# Reading a helical interface on a hemerythrin domain

The target is a hemerythrin domain-containing protein from Phytoactinopolyspora, and the binder is a three-helix miniprotein of 64 residues. The site poses a mixed chemical problem. Greasy and aromatic side chains lie among acids, glutamines and histidines, so a binder must bury oily surface while also satisfying polar groups and charges. All the structures and binding effects described here are outputs of a prediction model; none has been measured in a laboratory.

Target sequence: MSESYAQRPDADVERAQAFGEQLVEVHGWLRAELSSIRREVDEFVAGRADAPAATRTPPSLTVQLRTRCLEFCADLHHHHTGEDGILFPALAEDVPELVPVLPKLQQQHMAVGRILDALQATLQDAADTDPAWVRAELARLSAELEAHLSDEEAQIVDAMNAMRQERVDALTAAAEAQAAQE

Starting binder sequence: MKSIREQLREIFEYLKHHRNSSFAKFLIRRIIDASDNGDDDDSHSSISYFLFWLLLYLVSNNSQ

The predicted pose of the binder on its target:
């Protein structure tokens, strides 16, 4: 990791973030949130190791931590659904060179989604879910998600930065129209 | 065509009556920050990009 002021030399020329830079920021939030959830689960598991609970049912995660995990899973599913449904079709139309790449990225969404589905199903159904199992699944999710986000950013951020504002406005309007259909 | 201000007003009215995930709150905060910090050209682009992500979130949430 390097700190570089060269990444900011145009601050006085333009201030607006380009569309691909905002994808990176959204991905940054996802990385940070998952990392934070993993730390809390690790601490919970470590705290259990100190407790004399041999005669009791092992304690489940706290309500707050379980809710946080479920919420993250839903949010990540929503992020990938929006990419698959609106962003990627627009990229395929605007940048035909990306067409061969997009199915690979979508397969990565599905692989991440399978981990999310397992976490959601288990946390929704079982108040006594083993926190060590959750810790292990979050580690799997972290590894799979990081590989995916890095690949996706390498493949599409430059193309997204090249999108014209009127195209982005059209995608936003399409998303709004779809949201109103309920 | 709706202005960004109208779009935001409608979205924020909807969100008053829903539990907002931390992801939605993050996007809302970025929209507010962009609204406070830019002139119209810079703030329009930043708001419109984060608004896109927020609308994608809402589309997925409504399909339940």

On the target, Phe19, Leu23, Val26, Trp29, Ile86 and Leu87 supply much of the greasy surface, while Glu25, Glu71, Asp75 and Glu176 supply negative charge. The binder's third helix, with Phe52, Trp53 and Leu56, covers much of the former. Its second helix places Phe23 and Phe26 near target Trp29, and its first helix runs close to target Glu176. This starting design is the first parent sequence.

## 1. Mutant at Ser22 and Phe52

This mutant carries glycine in place of Ser22 and serine in place of Phe52. It underperforms the parent sequence in silico, which is kept. In the parent, binder Phe52, on helix 3, sits against target Phe19, Ile86, Leu171 and Thr172, while Ser22, at the start of helix 2, touches target Trp29 and hydrogen-bonds to target Glu71. The model finds no dependable placement for the mutant, so there are no new contacts to read. Losing a large aromatic side chain from a greasy patch is a plausible cause, but the two replacements are not separated.

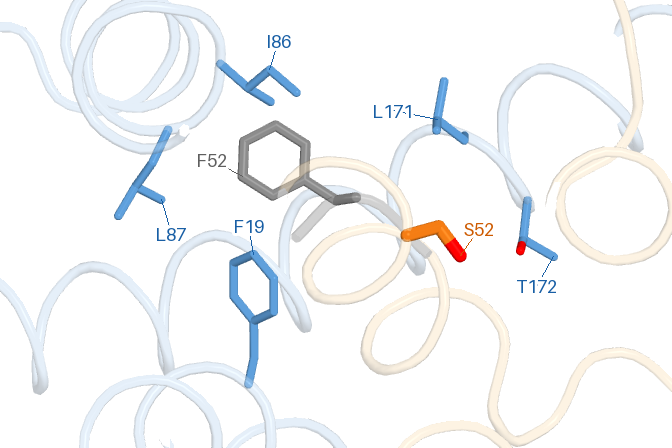
Serine in place of Phe52, with the old side chain gray, the new one orange and target residues Phe19, Ile86, Leu87, Leu171 and Thr172 blue. Only one of the repeated predictions is pictured each time, with dashes for its possible hydrogen bonds; the text follows the consensus of the predictions, so the two can differ.

## 2. Mutant at Phe50 and Ser60

Here asparagine stands in place of Phe50 and aspartate in place of Ser60, both on helix 3. Computed binding goes down, and the parent sequence stays. Binder Phe50 lies over target Gln22 and Glu25; asparagine keeps only a marginal contact with Gln22. Ser60 hydrogen-bonds through its side chain to the backbone of target His78. Aspartate still touches His78 and Thr81 but loses that bond and lies near target Glu182. Repulsion between these two acids may contribute, though the pair cannot be untangled.

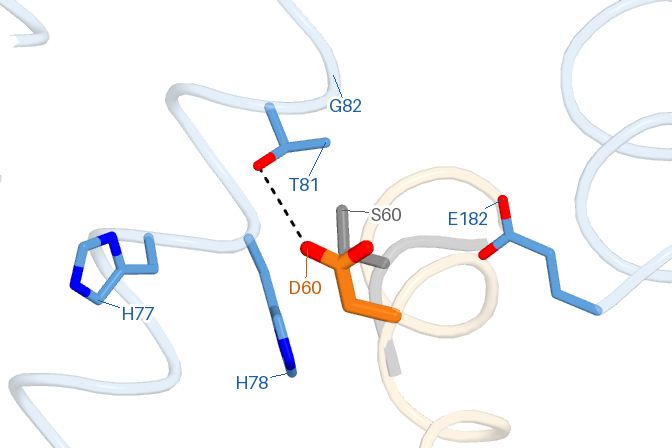
Aspartate in place of Ser60, shown with target residues His77, His78, Thr81, Gly82 and Glu182.

## 3. Mutant at Ser21 and Phe50

The replacements are alanine in place of Ser21 and valine in place of Phe50. Together they are predicted to be severely damaging, so the parent sequence is unchanged. Binder Ser21, in the loop before helix 2, rests on target Glu71 and hydrogen-bonds to target Asp75, while Phe50 covers target Gln22 and Glu25. The mutant has no trustworthy modelled pose. Alanine cannot form the serine's side-chain hydrogen bond and valine offers less surface than phenylalanine; either loss could matter.

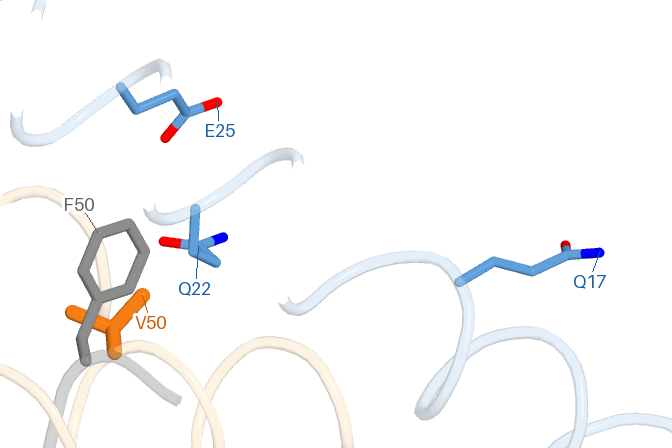
Valine in place of Phe50, shown with target residues Gln17, Gln22 and Glu25.

## 4. Mutant at Asn61

A single replacement puts lysine in place of Asn61, near the end of helix 3. Computed binding goes up by a large margin, and this mutant becomes the new parent sequence. Yet the local picture hardly moves: asparagine and lysine both lie against target His78. Elsewhere, binder Phe23 gains target Leu30 and Ser46 gains a hydrogen bond to target Gln22, while Ser60 loses its bond to the His78 backbone. These contacts do not account for so large a gain.

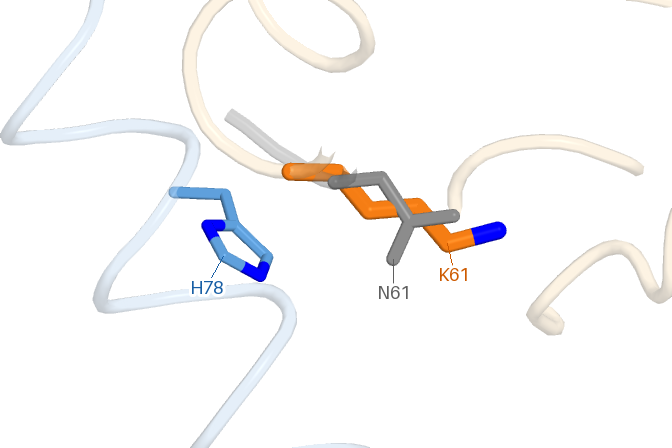
Lysine in place of Asn61, shown with target residue His78.

## 5. Mutant at Gln64

Serine goes in place of Gln64, the binder's last residue. The replacement is predicted to be tolerated, with computed binding essentially level, and the parent sequence is retained. Gln64 lies against target His78 from the loop that ends the chain; the shorter serine only grazes it. This contact seems to contribute little to the prediction.

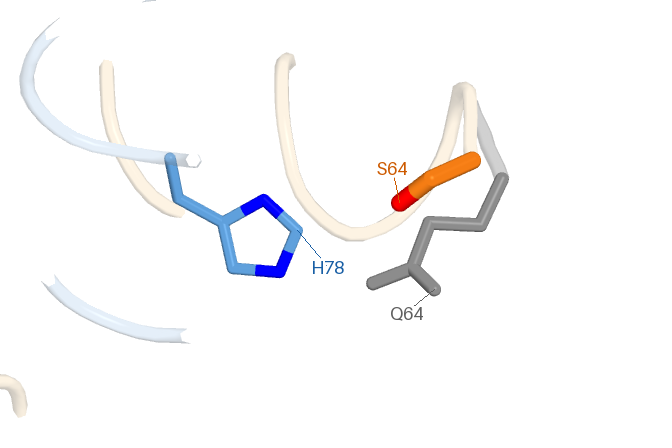
Serine in place of Gln64, shown with target residue His78.

## 6. Mutant at Leu56

Arginine replaces Leu56 on helix 3. The mutant underperforms heavily in silico, and the parent sequence stays. Binder Leu56 nestles against target Gly82 and Ile86. With arginine, the model no longer settles on a reliable pose. The likely reason is that a charged side chain is poorly suited to a spot where leucine meets greasy surface.

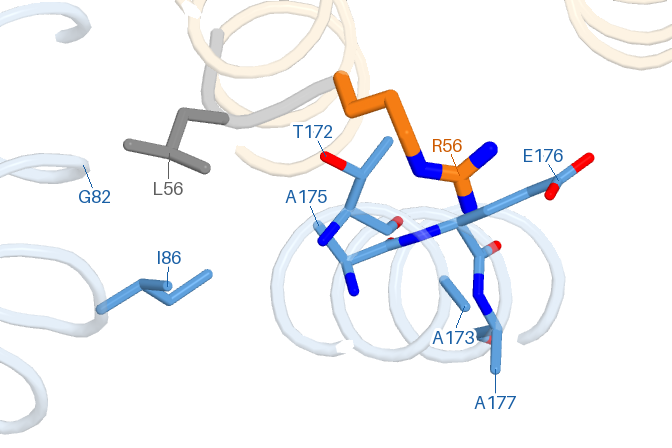
Arginine in place of Leu56, laid onto the earlier design's pose, with target residues Gly82, Ile86, Thr172, Ala173, Ala175, Glu176 and Ala177.

## 7. Mutant at Val59

This mutant has leucine in place of Val59, farther along helix 3. Computed binding goes down, and the parent sequence is kept. Leucine retains all of valine's contacts, with target Ala175, Gln178 and Ala179. The differences lie elsewhere: binder Phe52 and Trp53 lose target Leu87, and Ser46 loses its hydrogen bond to target Gln22. The extra bulk may disturb the neighboring fit, but the local contacts alone do not show why.

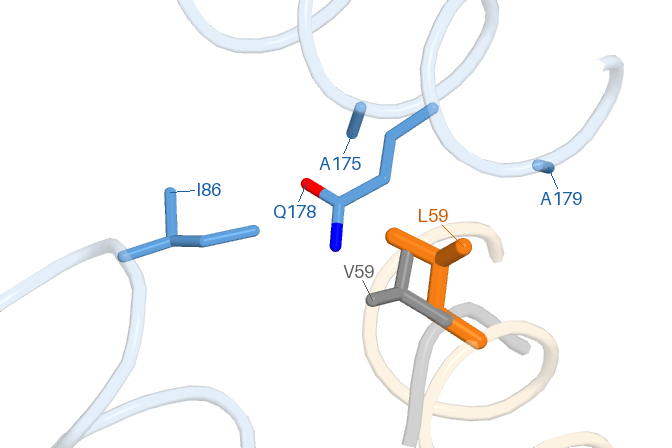
Leucine in place of Val59, shown with target residues Ile86, Ala175, Gln178 and Ala179.

## 8. Mutant at Asp40 and Ser48

Isoleucine takes the place of Asp40, and tyrosine the place of Ser48. The pair is predicted to be strongly damaging; the parent sequence does not change. Asp40, in a loop, has no steady target contact before or after. Binder Ser48, on helix 3, hydrogen-bonds to target Gln165 and Asp169, whereas tyrosine makes only slight contact with target Thr172. Binder Lys2 also loses its salt bridge with target Glu176. The lost polar contacts at position 48 are the more visible suspect, but neither replacement is tested alone.

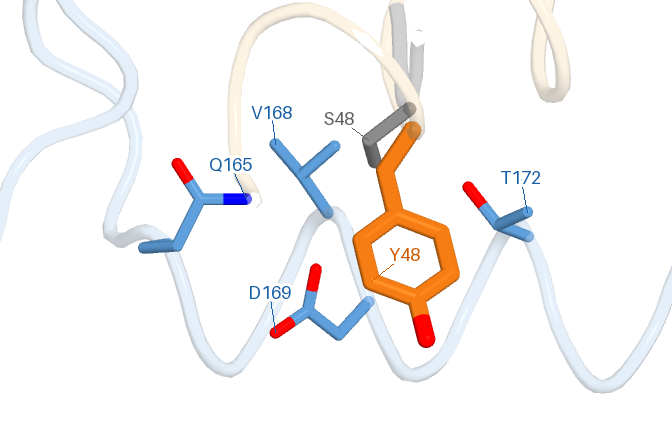
Tyrosine in place of Ser48, shown with target residues Gln165, Val168, Asp169 and Thr172.

## 9. Mutant at Lys61

Position 61 is revisited, with tyrosine in place of Lys61. Computed binding goes down sharply, so the parent sequence, with its lysine, remains. Tyrosine still lies against target His78, just as asparagine and lysine do, so that contact cannot explain the ranking. Lysine's positive charge may help near a target rich in acids, but the model shows no acidic partner for it.

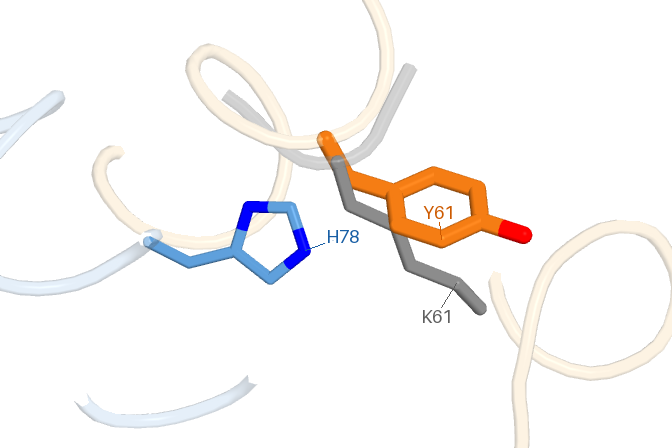
Tyrosine in place of Lys61, shown with target residue His78.

## 10. Mutant at Leu56

Methionine now stands in place of Leu56. It is predicted to be tolerated, neither gaining nor losing appreciably, and the parent sequence is kept. Methionine holds on to target Gly82 and Ile86 and adds Glu83. Unlike arginine at this position, it is uncharged and greasy, which probably lets it fill leucine's role.

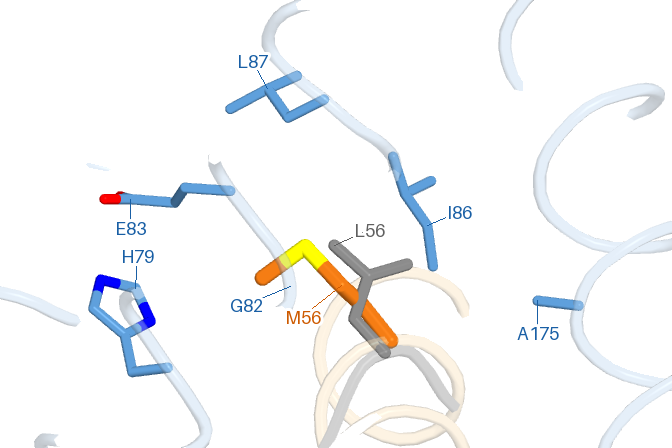
Methionine in place of Leu56, shown with target residues His79, Gly82, Glu83, Ile86, Leu87 and Ala175.

## 11. Mutant at Leu55

Arginine goes in place of Leu55, on helix 3. Despite its opposite charge to a nearby target acid, it underperforms badly in silico, and the parent sequence stays. Binder Leu55 touches target Thr172 and Glu176. Arginine keeps both contacts and adds a salt bridge with Glu176, but binder Lys2 loses its own salt bridge to that same residue. Binder Phe23 also lets go of target Leu30 and His79. One reading is that the new charge pair largely substitutes for an old one and does not repay the other losses.

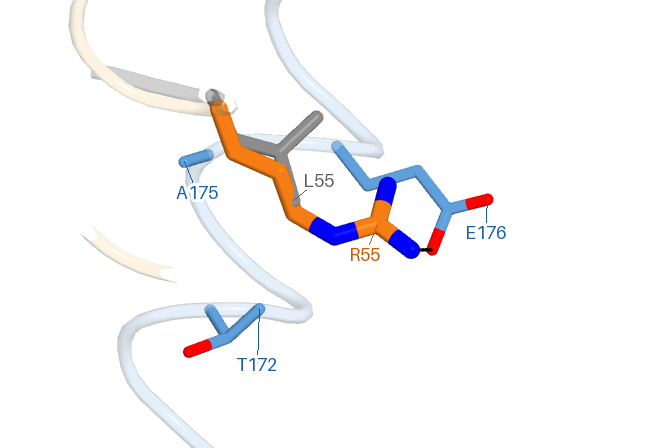
Arginine in place of Leu55, shown with target residues Thr172, Ala175 and Glu176.

## 12. Mutant at Leu56 and Tyr57

Tyrosine is placed at Leu56 and lysine at Tyr57. Computed binding goes down steeply, leaving the parent sequence in place. Binder Leu56 meets target Gly82 and Ile86, while Tyr57 lies against target Asp75 and His78. No believable pose emerges for the mutant. Bulk at 56 or the loss of an aromatic ring at 57 could be at fault; the combination does not say which.

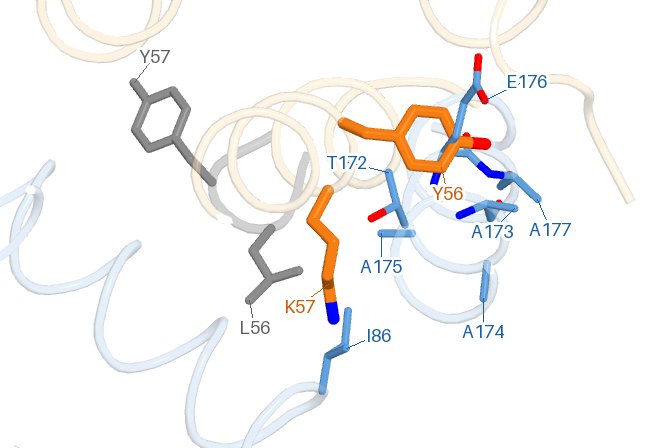
Tyrosine in place of Leu56 and lysine in place of Tyr57, laid onto the earlier design's pose, with target residues Ile86, Thr172, Ala173, Ala174, Ala175, Glu176 and Ala177.

## 13. Mutant at Glu10 and Ser46

Arginine replaces Glu10 on helix 1, and glutamate replaces Ser46 on helix 3. The mutant outperforms its parent in silico by a clear margin and becomes the new parent sequence. Binder Glu10 sits near target Glu176, acid beside acid; arginine forms a salt bridge there instead. Binder Ile11 also gains contact with Glu176, although Lys2 loses its salt bridge. At position 46, a hydrogen bond to target Gln22 gives way to a faint contact. Relief of the charge clash is a reasonable explanation, but the replacements arrive together and the credit remains shared.

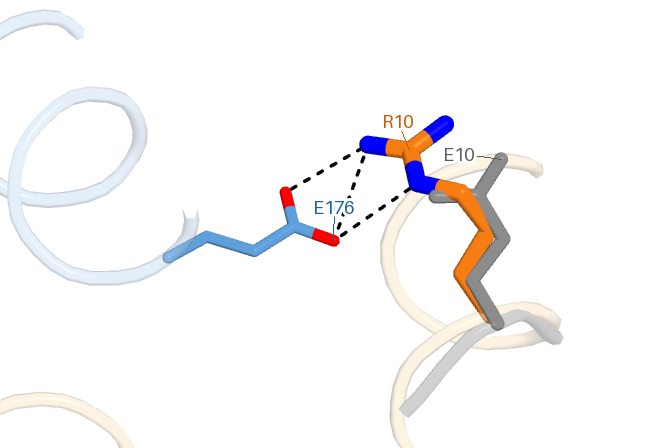
Arginine in place of Glu10, shown with target residue Glu176.

## 14. Mutant at Phe26 and Tyr57

This mutant has tyrosine in place of Phe26 and phenylalanine in place of Tyr57, so one hydroxyl is added and another removed. It is predicted to be highly damaging, and the parent sequence is retained. On helix 2, binder Phe26 touches target Glu25, Val26 and Trp29; tyrosine keeps only Trp29. At position 57, phenylalanine preserves contact with target Asp75 and His78 but cannot make tyrosine's hydrogen bond to Asp75. Either change could weaken the modelled fit.

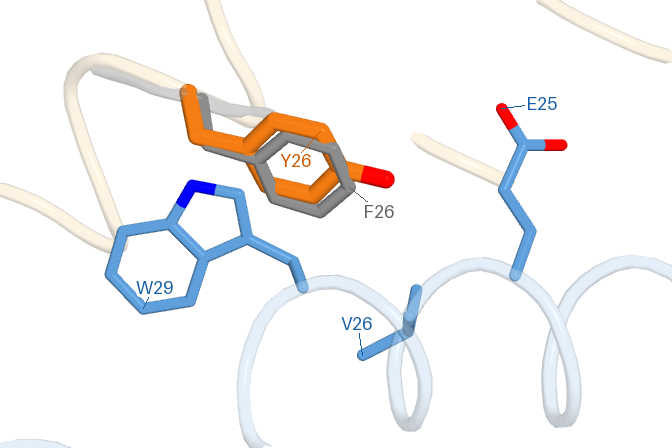
Tyrosine in place of Phe26, shown with target residues Glu25, Val26 and Trp29.

## 15. Mutant at Phe26 and Ser48

Valine is set in place of Phe26 and asparagine in place of Ser48. Computed binding goes down by a wide margin; the parent sequence holds. Valine, smaller than phenylalanine, reaches only target Trp29 and gives up Glu25 and Val26. Asparagine keeps the hydrogen bond to target Asp169 but not the one to Gln165. Binder Ser22 also loses its contact with Trp29 and its backbone bond to target Glu71. Reduced aromatic surface at position 26 may be part of the cause, with position 48 equally open to suspicion.

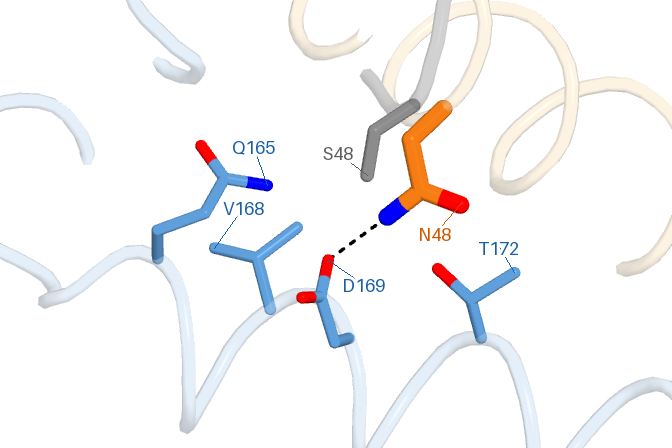
Asparagine in place of Ser48, shown with target residues Gln165, Val168, Asp169 and Thr172.

## 16. Mutant at Ser60

Valine alone goes in place of Ser60. It underperforms in silico, and the parent sequence is unchanged. Binder Ser60 touches target His78 and Thr81 and hydrogen-bonds to His78. Valine keeps the touching surfaces but, lacking a polar group in its side chain, loses the bond. That loss is the simplest explanation, although binder Phe23 also loses target His79.

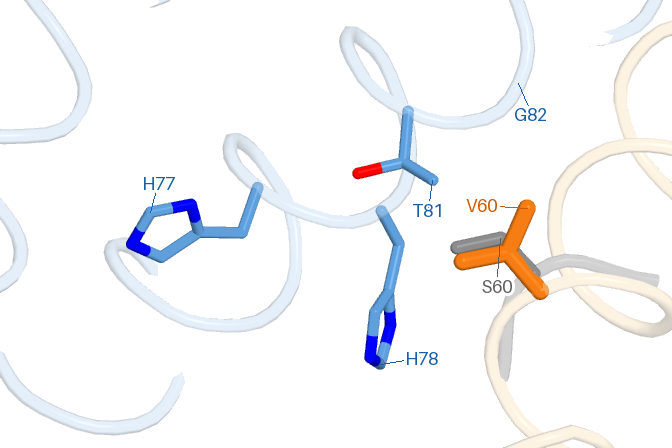
Valine in place of Ser60, shown with target residues His77, His78, Thr81 and Gly82.

## 17. Mutant at Ser21 and Leu58

Alanine takes the place of Ser21, and methionine the place of Leu58. The pair is predicted to be severely damaging, so the parent sequence stands. Alanine loses the hydrogen bond to target Asp75 and keeps only a trace of contact with Glu71. Position 58, on helix 3, makes little more than marginal contact with target Ala179 either way. The missing serine hydroxyl is therefore the likelier contributor, though this mutant does not isolate it.

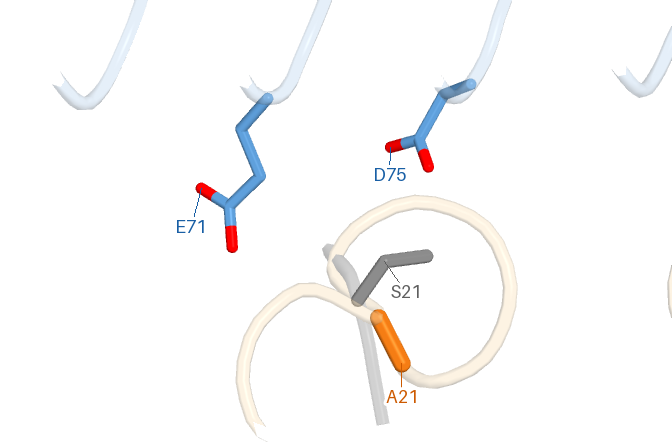
Alanine in place of Ser21, shown with target residues Glu71 and Asp75.

## The final design

The best design overall is the mutant with arginine at position 10, glutamate at 46 and lysine at 61. Its computed binding is far better than that of the starting design, and its modelled pose is confident.

Final binder sequence: MKSIREQLRRIFEYLKHHRNSSFAKFLIRRIIDASDNGDDDDSHSEISYFLFWLLLYLVSKNSQ

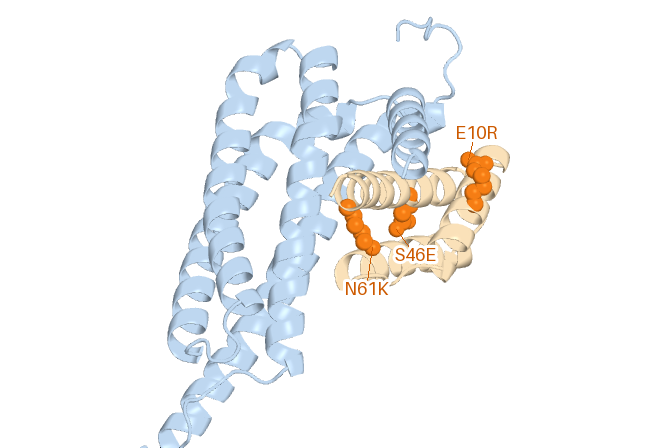
The whole final complex, with the target pale blue, the binder pale orange and the side chains that differ from the start shown as orange spheres.

## What this target wants from a binder

The predictions favor a greasy side chain of moderate size at binder position 56, facing target Gly82 and Ile86. Leucine and methionine serve about equally well there, while arginine is strongly disfavored. Position 55 also favors leucine over arginine, even though arginine finds an acidic partner. At position 59, valine is preferred to the larger leucine.

Around this core, small polar groups appear to matter. Serine at 60 is favored over valine, and aspartate also fares poorly there, though in a paired mutant. Serines at 21 and 48 hydrogen-bond to target acids, and every mutant that alters either one scores worse. Phenylalanines at 26, 50 and 52 show the same pattern. All of these cases involve paired replacements, so they justify caution about changing those positions, not firm rules.

Charge deserves attention to its surroundings. Arginine at position 10, opposite target Glu176, is a sensible choice, although its benefit is not separated from that of glutamate at 46. Lysine at 61 has the clearest single-replacement gain, for reasons the contacts leave open. The predictions advise against placing acids beside target acids, or charge where leucine meets the greasy surface. The chain's last residue, by contrast, appears free to vary, at least from glutamine to serine.